Engineer: The target is a PadR family transcriptional regulator from a Candidatus Bathyarchaeota archaeon: MKKFHNVGVMDGLVRFSVLREIREKFCRSFLDLIIALTLLRSGPITGYRMLTLIYKNFGILVAPSVLYPMLHSMEEKKLIKREKIGKRSGAFYLTDDGRSWVIERLNALTRVLADLERKSRV

The starting design is a 64-residue minibinder: MSEKELAAEIDDYLFTMGGSKDPEKRKEAAKEAEKLIKELAKKNPILAEWLKEFYEAVIKENKQ

In silico complex, binder last:
């Protein structure tokens, strides 16, 4: 994945063009993975905090009407769990199954991207 | 109420809105979220606007 990370050299221009487009498509297609990665790095967090972290880290405004149903779906699949924190809110964290799930998918995605990059070189 | 405290209460209602199978519970949560998000707008108007479409859609939602 090193070649994809070199896009950061053009960060100021790319934020409004290619990288933004790719991040948007990726987030739309792999929102469950993005959620799990956010929880792996920053959990336990609320869904509200997750909206802001996804924007901060990926530059993508995920609709709350898309995020919250996805959180319920992932909880039903037992990939994440919601527990009350403090007074009035639930924070999400990855279950053991969720941690395994995200690692497995990261590994698969990395191999897919490496294969695509290799095949694009003549 | 601080932005952090508002965020915590809003989040609970948004979670209900996104997952409850009872349309009346979703609508009730959306009406409570609306009140709090309007208060949030005094502190973070951009985020309040981002959240507005969700509760408005749920409030207008009809089972029938």
């Amino acid at each position: 994945m090193k070649k994809f990370h070199n896009v950061g050299v053009m960060d100021g221009l790319v934020r409004f063009s290619v990288l933004r487009e790719i991040r948007e498509k990726f987030c739309r297609s792999f929102l469950d993975l993005i959620i799990a990665l956010t929880l792996l790095r920053s959990g336990p967090i609320t869904g509200y905090r997750m909206l802001t972290l996804i924007y901060k880290n990926f530059g993508i405004l995920v609709a709350p009407s898309v995020l919250y149903p996805m959180l319920h779906s992932m909880e039903e699949k037992k990939l994440i769990k919601r527990e009350k924190i403090g007074k009035r809110s639930g924070a999400f964290y990855l279950t053991d199954d969720g941690r395994s799930w995200v690692i497995e998918r990261l590994n698969a995605l990395t191999r897919v991207l490496a294969d695509l990059e290799r095949k694009s070189r003549v | 109420m601080s932005e952090k405290e508002l965020a915590a209460e809003i989040d609970d209602y948004l979670f209900t809105m996104g997952g409850s199978k009872d349309p009346e519970k979703r609508k009730e949560a959306a009406k409570e979220a609306e009140k709090l998000i309007k208060e949030l707008a005094k502190k973070n108007p951009i985020l309040a606007e981002w959240l507005k479409e969700f509760y408005e859609a749920v409030i207008k939602e009809n089972k029938q």

Where do they meet?

Analyst: The binder's first and third helices lie against target helices bearing Y48, P64, Y68 and H72, beside strand residues R82 and F92 and a loop containing R88 and S89. All structures and binding effects here are predictions, presumably reasonable guesses, and none is measured.

Engineer: What does L40A do in the binder's second helix?

Analyst: Predicted affinity falls, and no reliable pose remains. L40 only grazes target Y48, so the leucine may matter more for supporting the binder's fold.

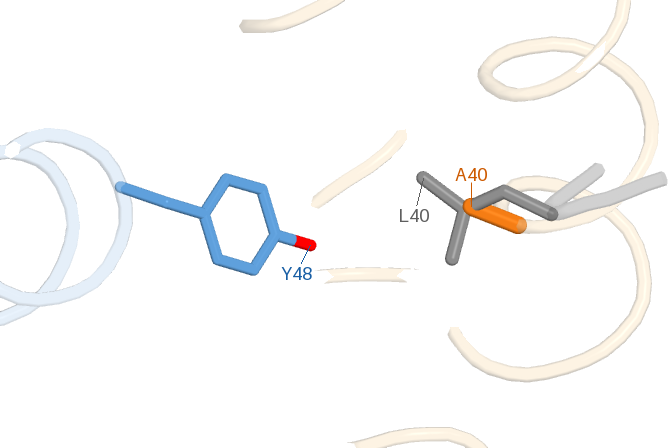
L40A near target Y48, with the old side chain gray, the new one orange and target residues blue. These views use one predicted model apiece and draw its polar contacts as dashes; the text follows the consensus of the predictions, so the two can differ.

Engineer: And E9I with D11E, in the first helix?

Analyst: Predicted binding is weaker, with no dependable placement. E9 only brushes target R88, whereas D11 hydrogen-bonds to target Y68, S89 and the backbone of G47 and Y48. Lengthening D11 could upset that network, but this round cannot separate the substitutions.

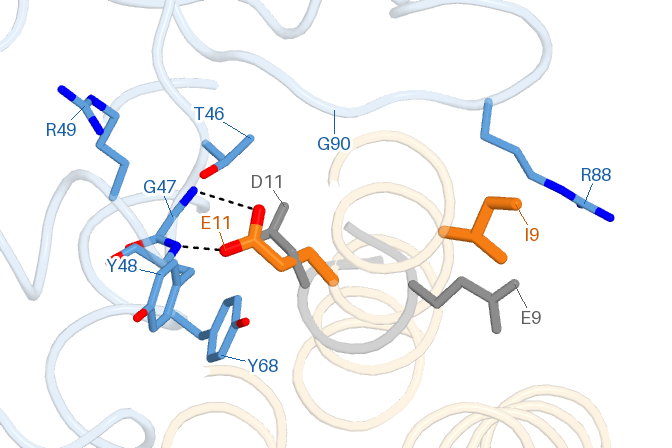
E9I and D11E, with target G47, Y48, Y68 and R88.

Engineer: What about Y13N with W50F?

Analyst: Predicted affinity increases, making this the current lead. Position 13 has no steady contact before or after. In the third helix, W50 packs against target L51, L61, V62 and P64, while F50 just skims Y48 and T52. Binder F54 gains target Y48, so the smaller ring may let the helix settle differently.

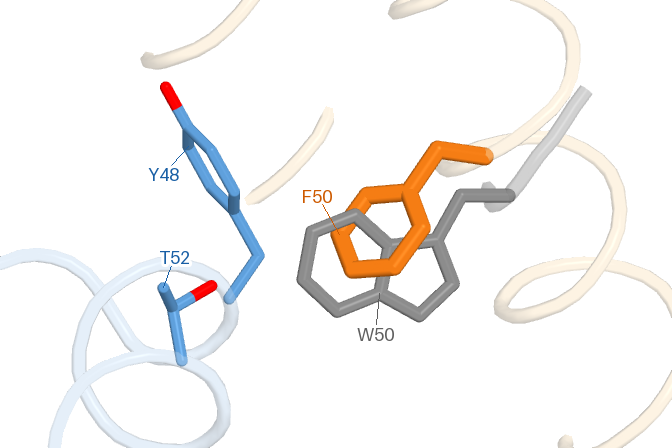
W50F near target Y48 and T52, with the old binder laid onto the new pose.

Engineer: How does F15Q fare in the first helix?

Analyst: It is expected to reduce affinity, and the pose becomes uncertain. F15 nestles among target Y68, L71, H72, E75, R82 and F92. A flexible, polar glutamine probably fills that pocket poorly.

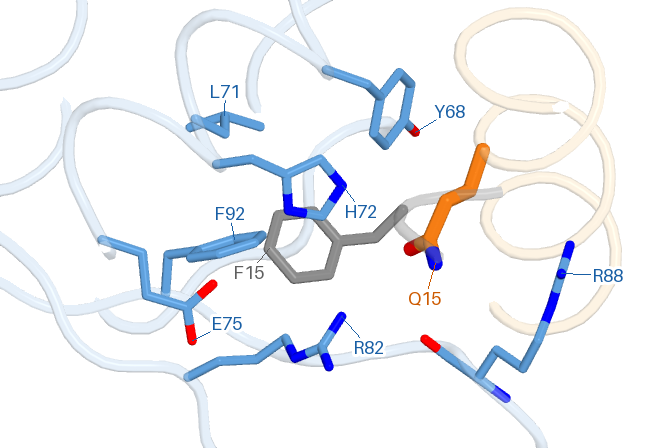
F15Q among target Y68, L71, H72, R82 and F92.

Engineer: Suppose F50W restores the tryptophan.

Analyst: Predicted affinity falls sharply, leaving no trustworthy pose. With N13 retained, this isolates position 50: phenylalanine is favored despite its light touch on target Y48 and T52, perhaps because tryptophan crowds the interface.

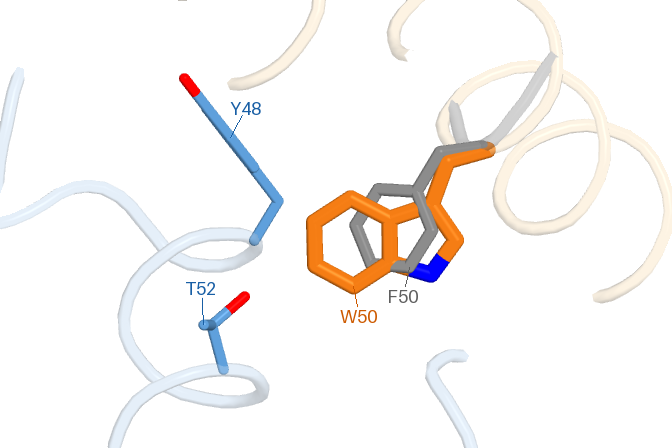
F50W near target Y48 and T52, with the variant laid onto the earlier pose.

Engineer: What happens with F15K?

Analyst: Predicted affinity decreases, without a credible pose. Lysine gives up the ring's packing and would bring positive charge near target L71, F92 and R82, a likely mismatch.

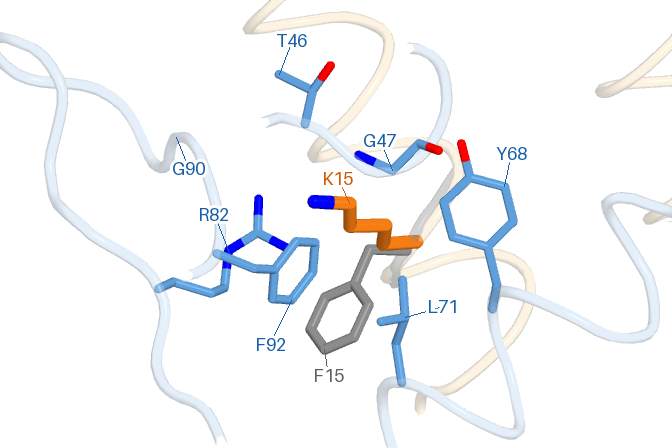
F15K near target L71, R82 and F92, with the variant laid onto the earlier pose.

Engineer: And D12G, in the same helix?

Analyst: It is predicted to boost binding and becomes the current lead. The salt bridge to target R82 disappears, and glycine scarcely reaches R82, R88 or S89. However, binder E9 gains hydrogen bonds to the backbone of target K87 and R88, suggesting that removing the side chain lets this loop approach.

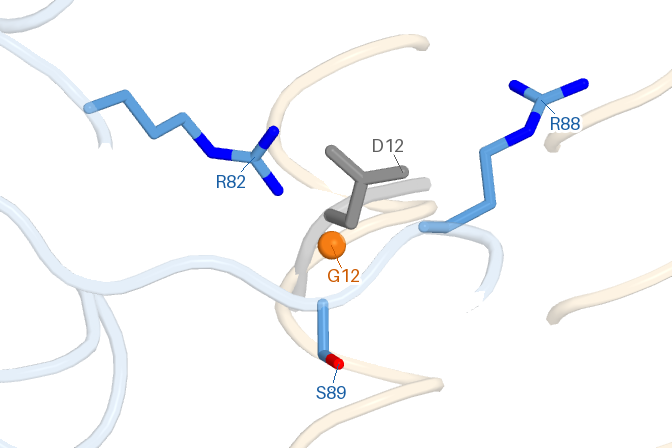
D12G beside target R82, R88 and S89.

Engineer: What does F15Y do?

Analyst: Predicted affinity is essentially unchanged, so the current lead keeps F15. Tyrosine preserves the ring's packing and adds hydrogen bonds to target H72 and E75, whose benefit may be offset by stripping water from the hydroxyl.

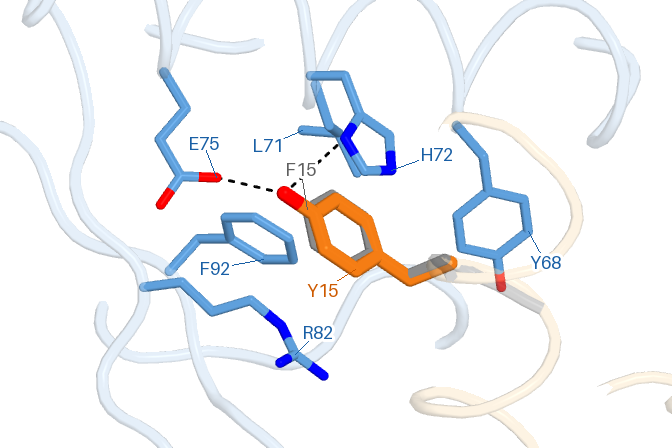
F15Y among target Y68, H72, E75 and F92.

Engineer: And F15Y together with A57Q?

Analyst: Predicted affinity rises, and both enter the current lead. Y15 again bonds to target H72 and E75. In the third helix, A57's packing on target P64 gives way to Q57's faint contact with S65, while binder F50 gains target L61 and A63. Since F15Y alone is neutral, A57Q appears to contribute, possibly in concert with it.

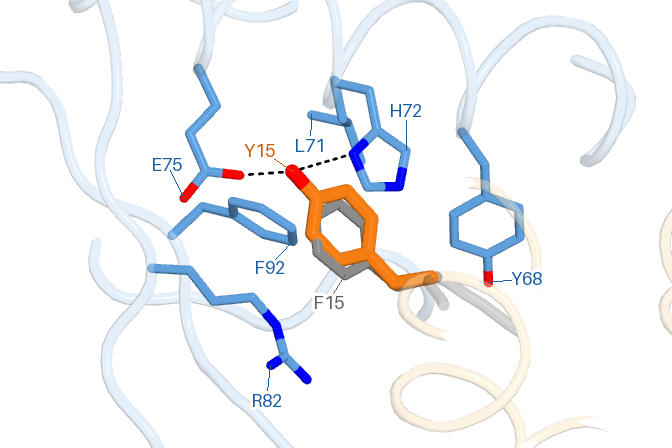
F15Y from this pair, with target Y68, H72, E75 and F92.

Engineer: What about G19A, in the loop after the first helix?

Analyst: Predicted binding is much weaker, with no convincing pose. G19 hydrogen-bonds through its backbone to target H72. Even a methyl group may clash there, or disfavor a turn that glycine permits.

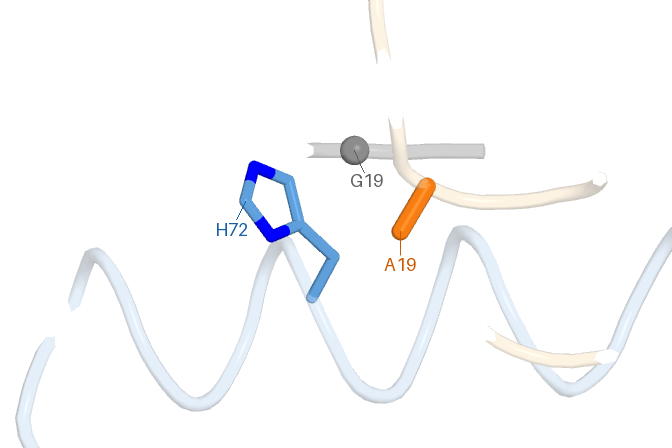
G19A beside target H72.

Engineer: How do D11Y and L14I fare together?

Analyst: They are predicted to diminish binding greatly, and the pose is unresolved. Tyrosine replaces the small carboxylate bonded to target G47, Y48 and Y68, while isoleucine alters a first-helix contact with Y68. The bulky ring is my suspect, though this round cannot establish that.

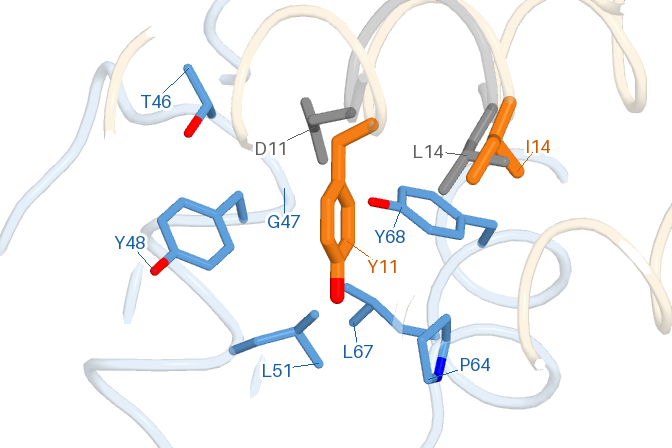
D11Y and L14I near target G47, Y48 and Y68, with the variant laid onto the earlier pose.

Engineer: What comes of G18S with F54I?

Analyst: The pair is expected to enhance affinity and joins the current lead. At the first helix's end, S18 packs on target Y68, where G18 only brushes H72. Position 54 trades target S65, Y68 and P69 for L51, keeping P64. A compact hydrophobic side chain may suit that patch, but neither substitution can be credited separately.

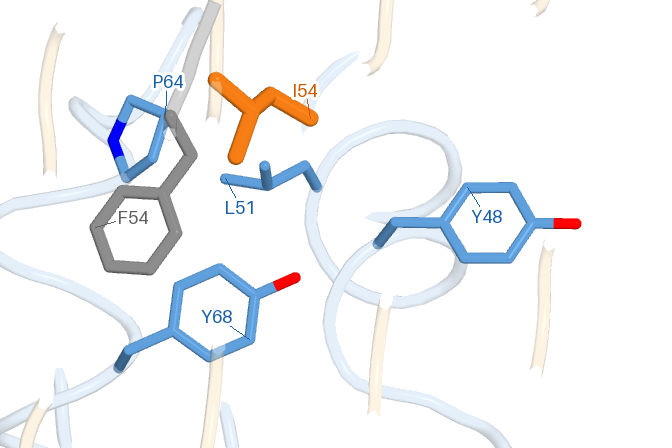
F54I near target Y48, L51, P64 and Y68, with the old binder laid onto the new pose.

Engineer: And D11E by itself?

Analyst: Predicted affinity decreases steeply. Glutamate keeps the hydrogen bond to target G47's backbone but loses those to Y48's backbone and to Y68. The charge is the same, so aspartate's shorter reach seems decisive.

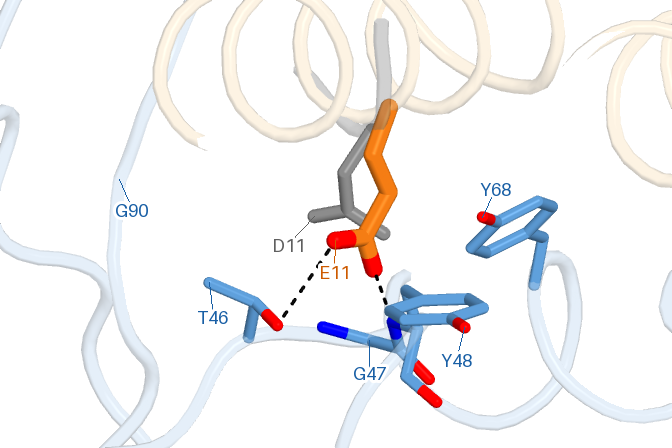
D11E beside target T46, G47, Y48 and Y68.

Engineer: What about D11N with G12W?

Analyst: Predicted binding is far weaker, and no pose is well supported. Asparagine removes the charge facing target backbone amides at G47 and Y48, while tryptophan adds bulk near R88 and S89. Either could be responsible.

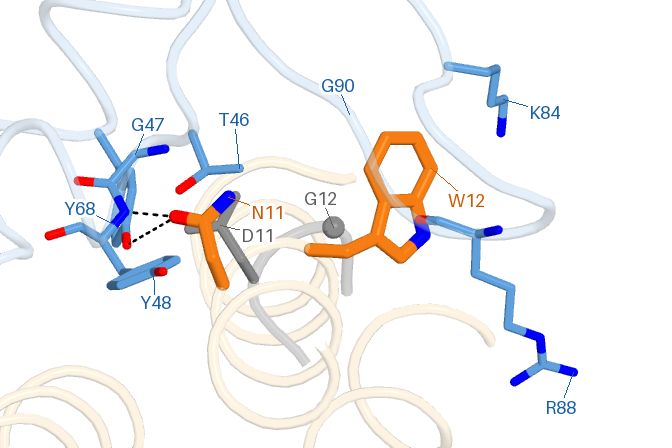
D11N and G12W near target G47, Y48, Y68 and R88.

Engineer: How does Y15L compare?

Analyst: Predicted affinity falls. Leucine still packs on target Y68, H72, R82 and F92, but loses L71 and the hydroxyl's bonds to H72 and E75. As phenylalanine does comparably to tyrosine without those bonds, the missing ring is the likelier cause.

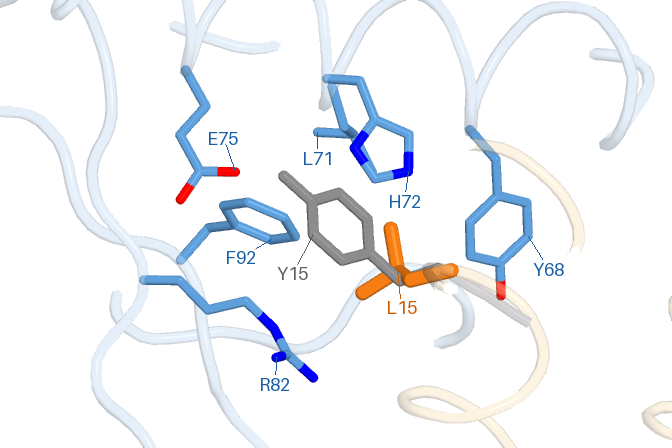
Y15L among target Y68, L71, H72, E75 and F92.

Engineer: And G19H with I54W?

Analyst: They are expected to reduce affinity severely, with no reliable docking. Histidine enlarges the loop residue bonded to target H72, and tryptophan may overfill the space by target L51 and P64. G19A suggests the loop change could suffice, but the effects are not separated.

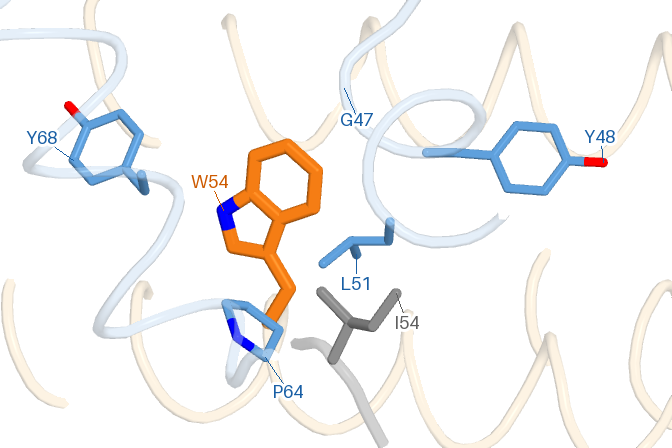
I54W from this pair, near target Y48, L51, P64 and Y68.

Engineer: What does L14I do alone?

Analyst: Predicted binding is stronger, so it enters the current lead. Both side chains pack on target Y68, but binder I54 now reaches Y68 too, and binder S18 hydrogen-bonds to target H72. The different branching may improve the local fit. This also points to D11Y as the problem in their earlier pairing, although the background differs.

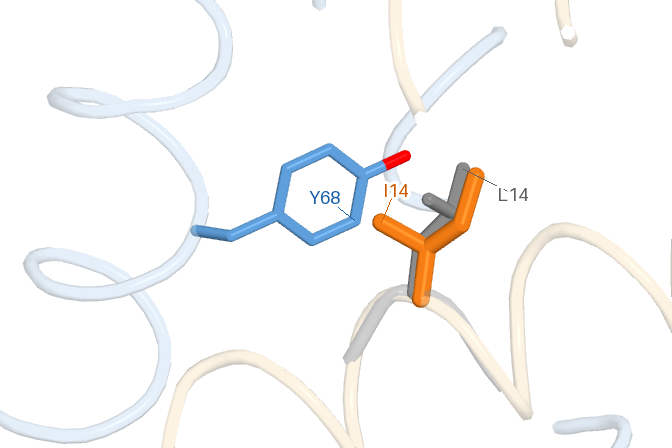
L14I against target Y68.

Engineer: Which design is best overall?

Analyst: This one, carrying D12G, Y13N, L14I, F15Y, G18S, W50F, F54I and A57Q, with a confidently modelled interface and far stronger predicted binding than the start: MSEKELAAEIDGNIYTMSGSKDPEKRKEAAKEAEKLIKELAKKNPILAEFLKEIYEQVIKENKQ

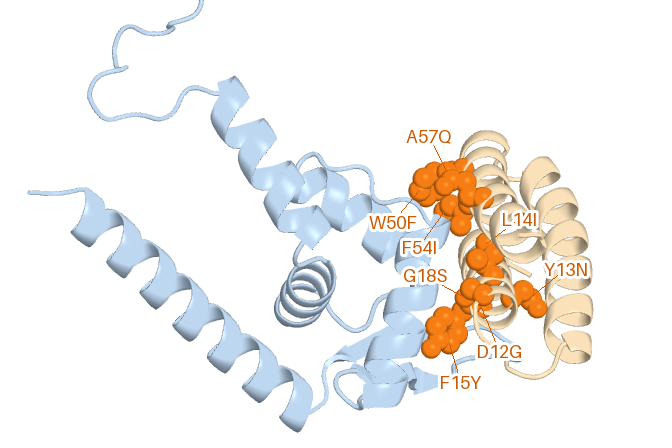
The final complex, with the target pale blue, the binder pale orange and changed side chains as orange spheres.

Engineer: So what does this target want from a binder?

Analyst: The predictions favor aspartate at binder position 11, bonding to target Y68 and the G47 and Y48 backbone, and an aromatic ring at 15, in the pocket around target L71, H72 and F92. They favor glycine at 12, apparently letting binder E9 engage the target's K87 to S89 loop, and glycine at 19, beside target H72.

Moderately sized hydrophobic residues suit the surface around target Y48, P64 and Y68: isoleucine at binder position 14, phenylalanine at 50 and, on evidence from a paired change, isoleucine at 54. Binder S18 and Q57, also introduced in pairs, contact target H72 and P64 respectively.

The predictions argue against lengthening binder D11, losing the ring at 15, adding a side chain at 19, trimming L40 to alanine or placing tryptophan at 50.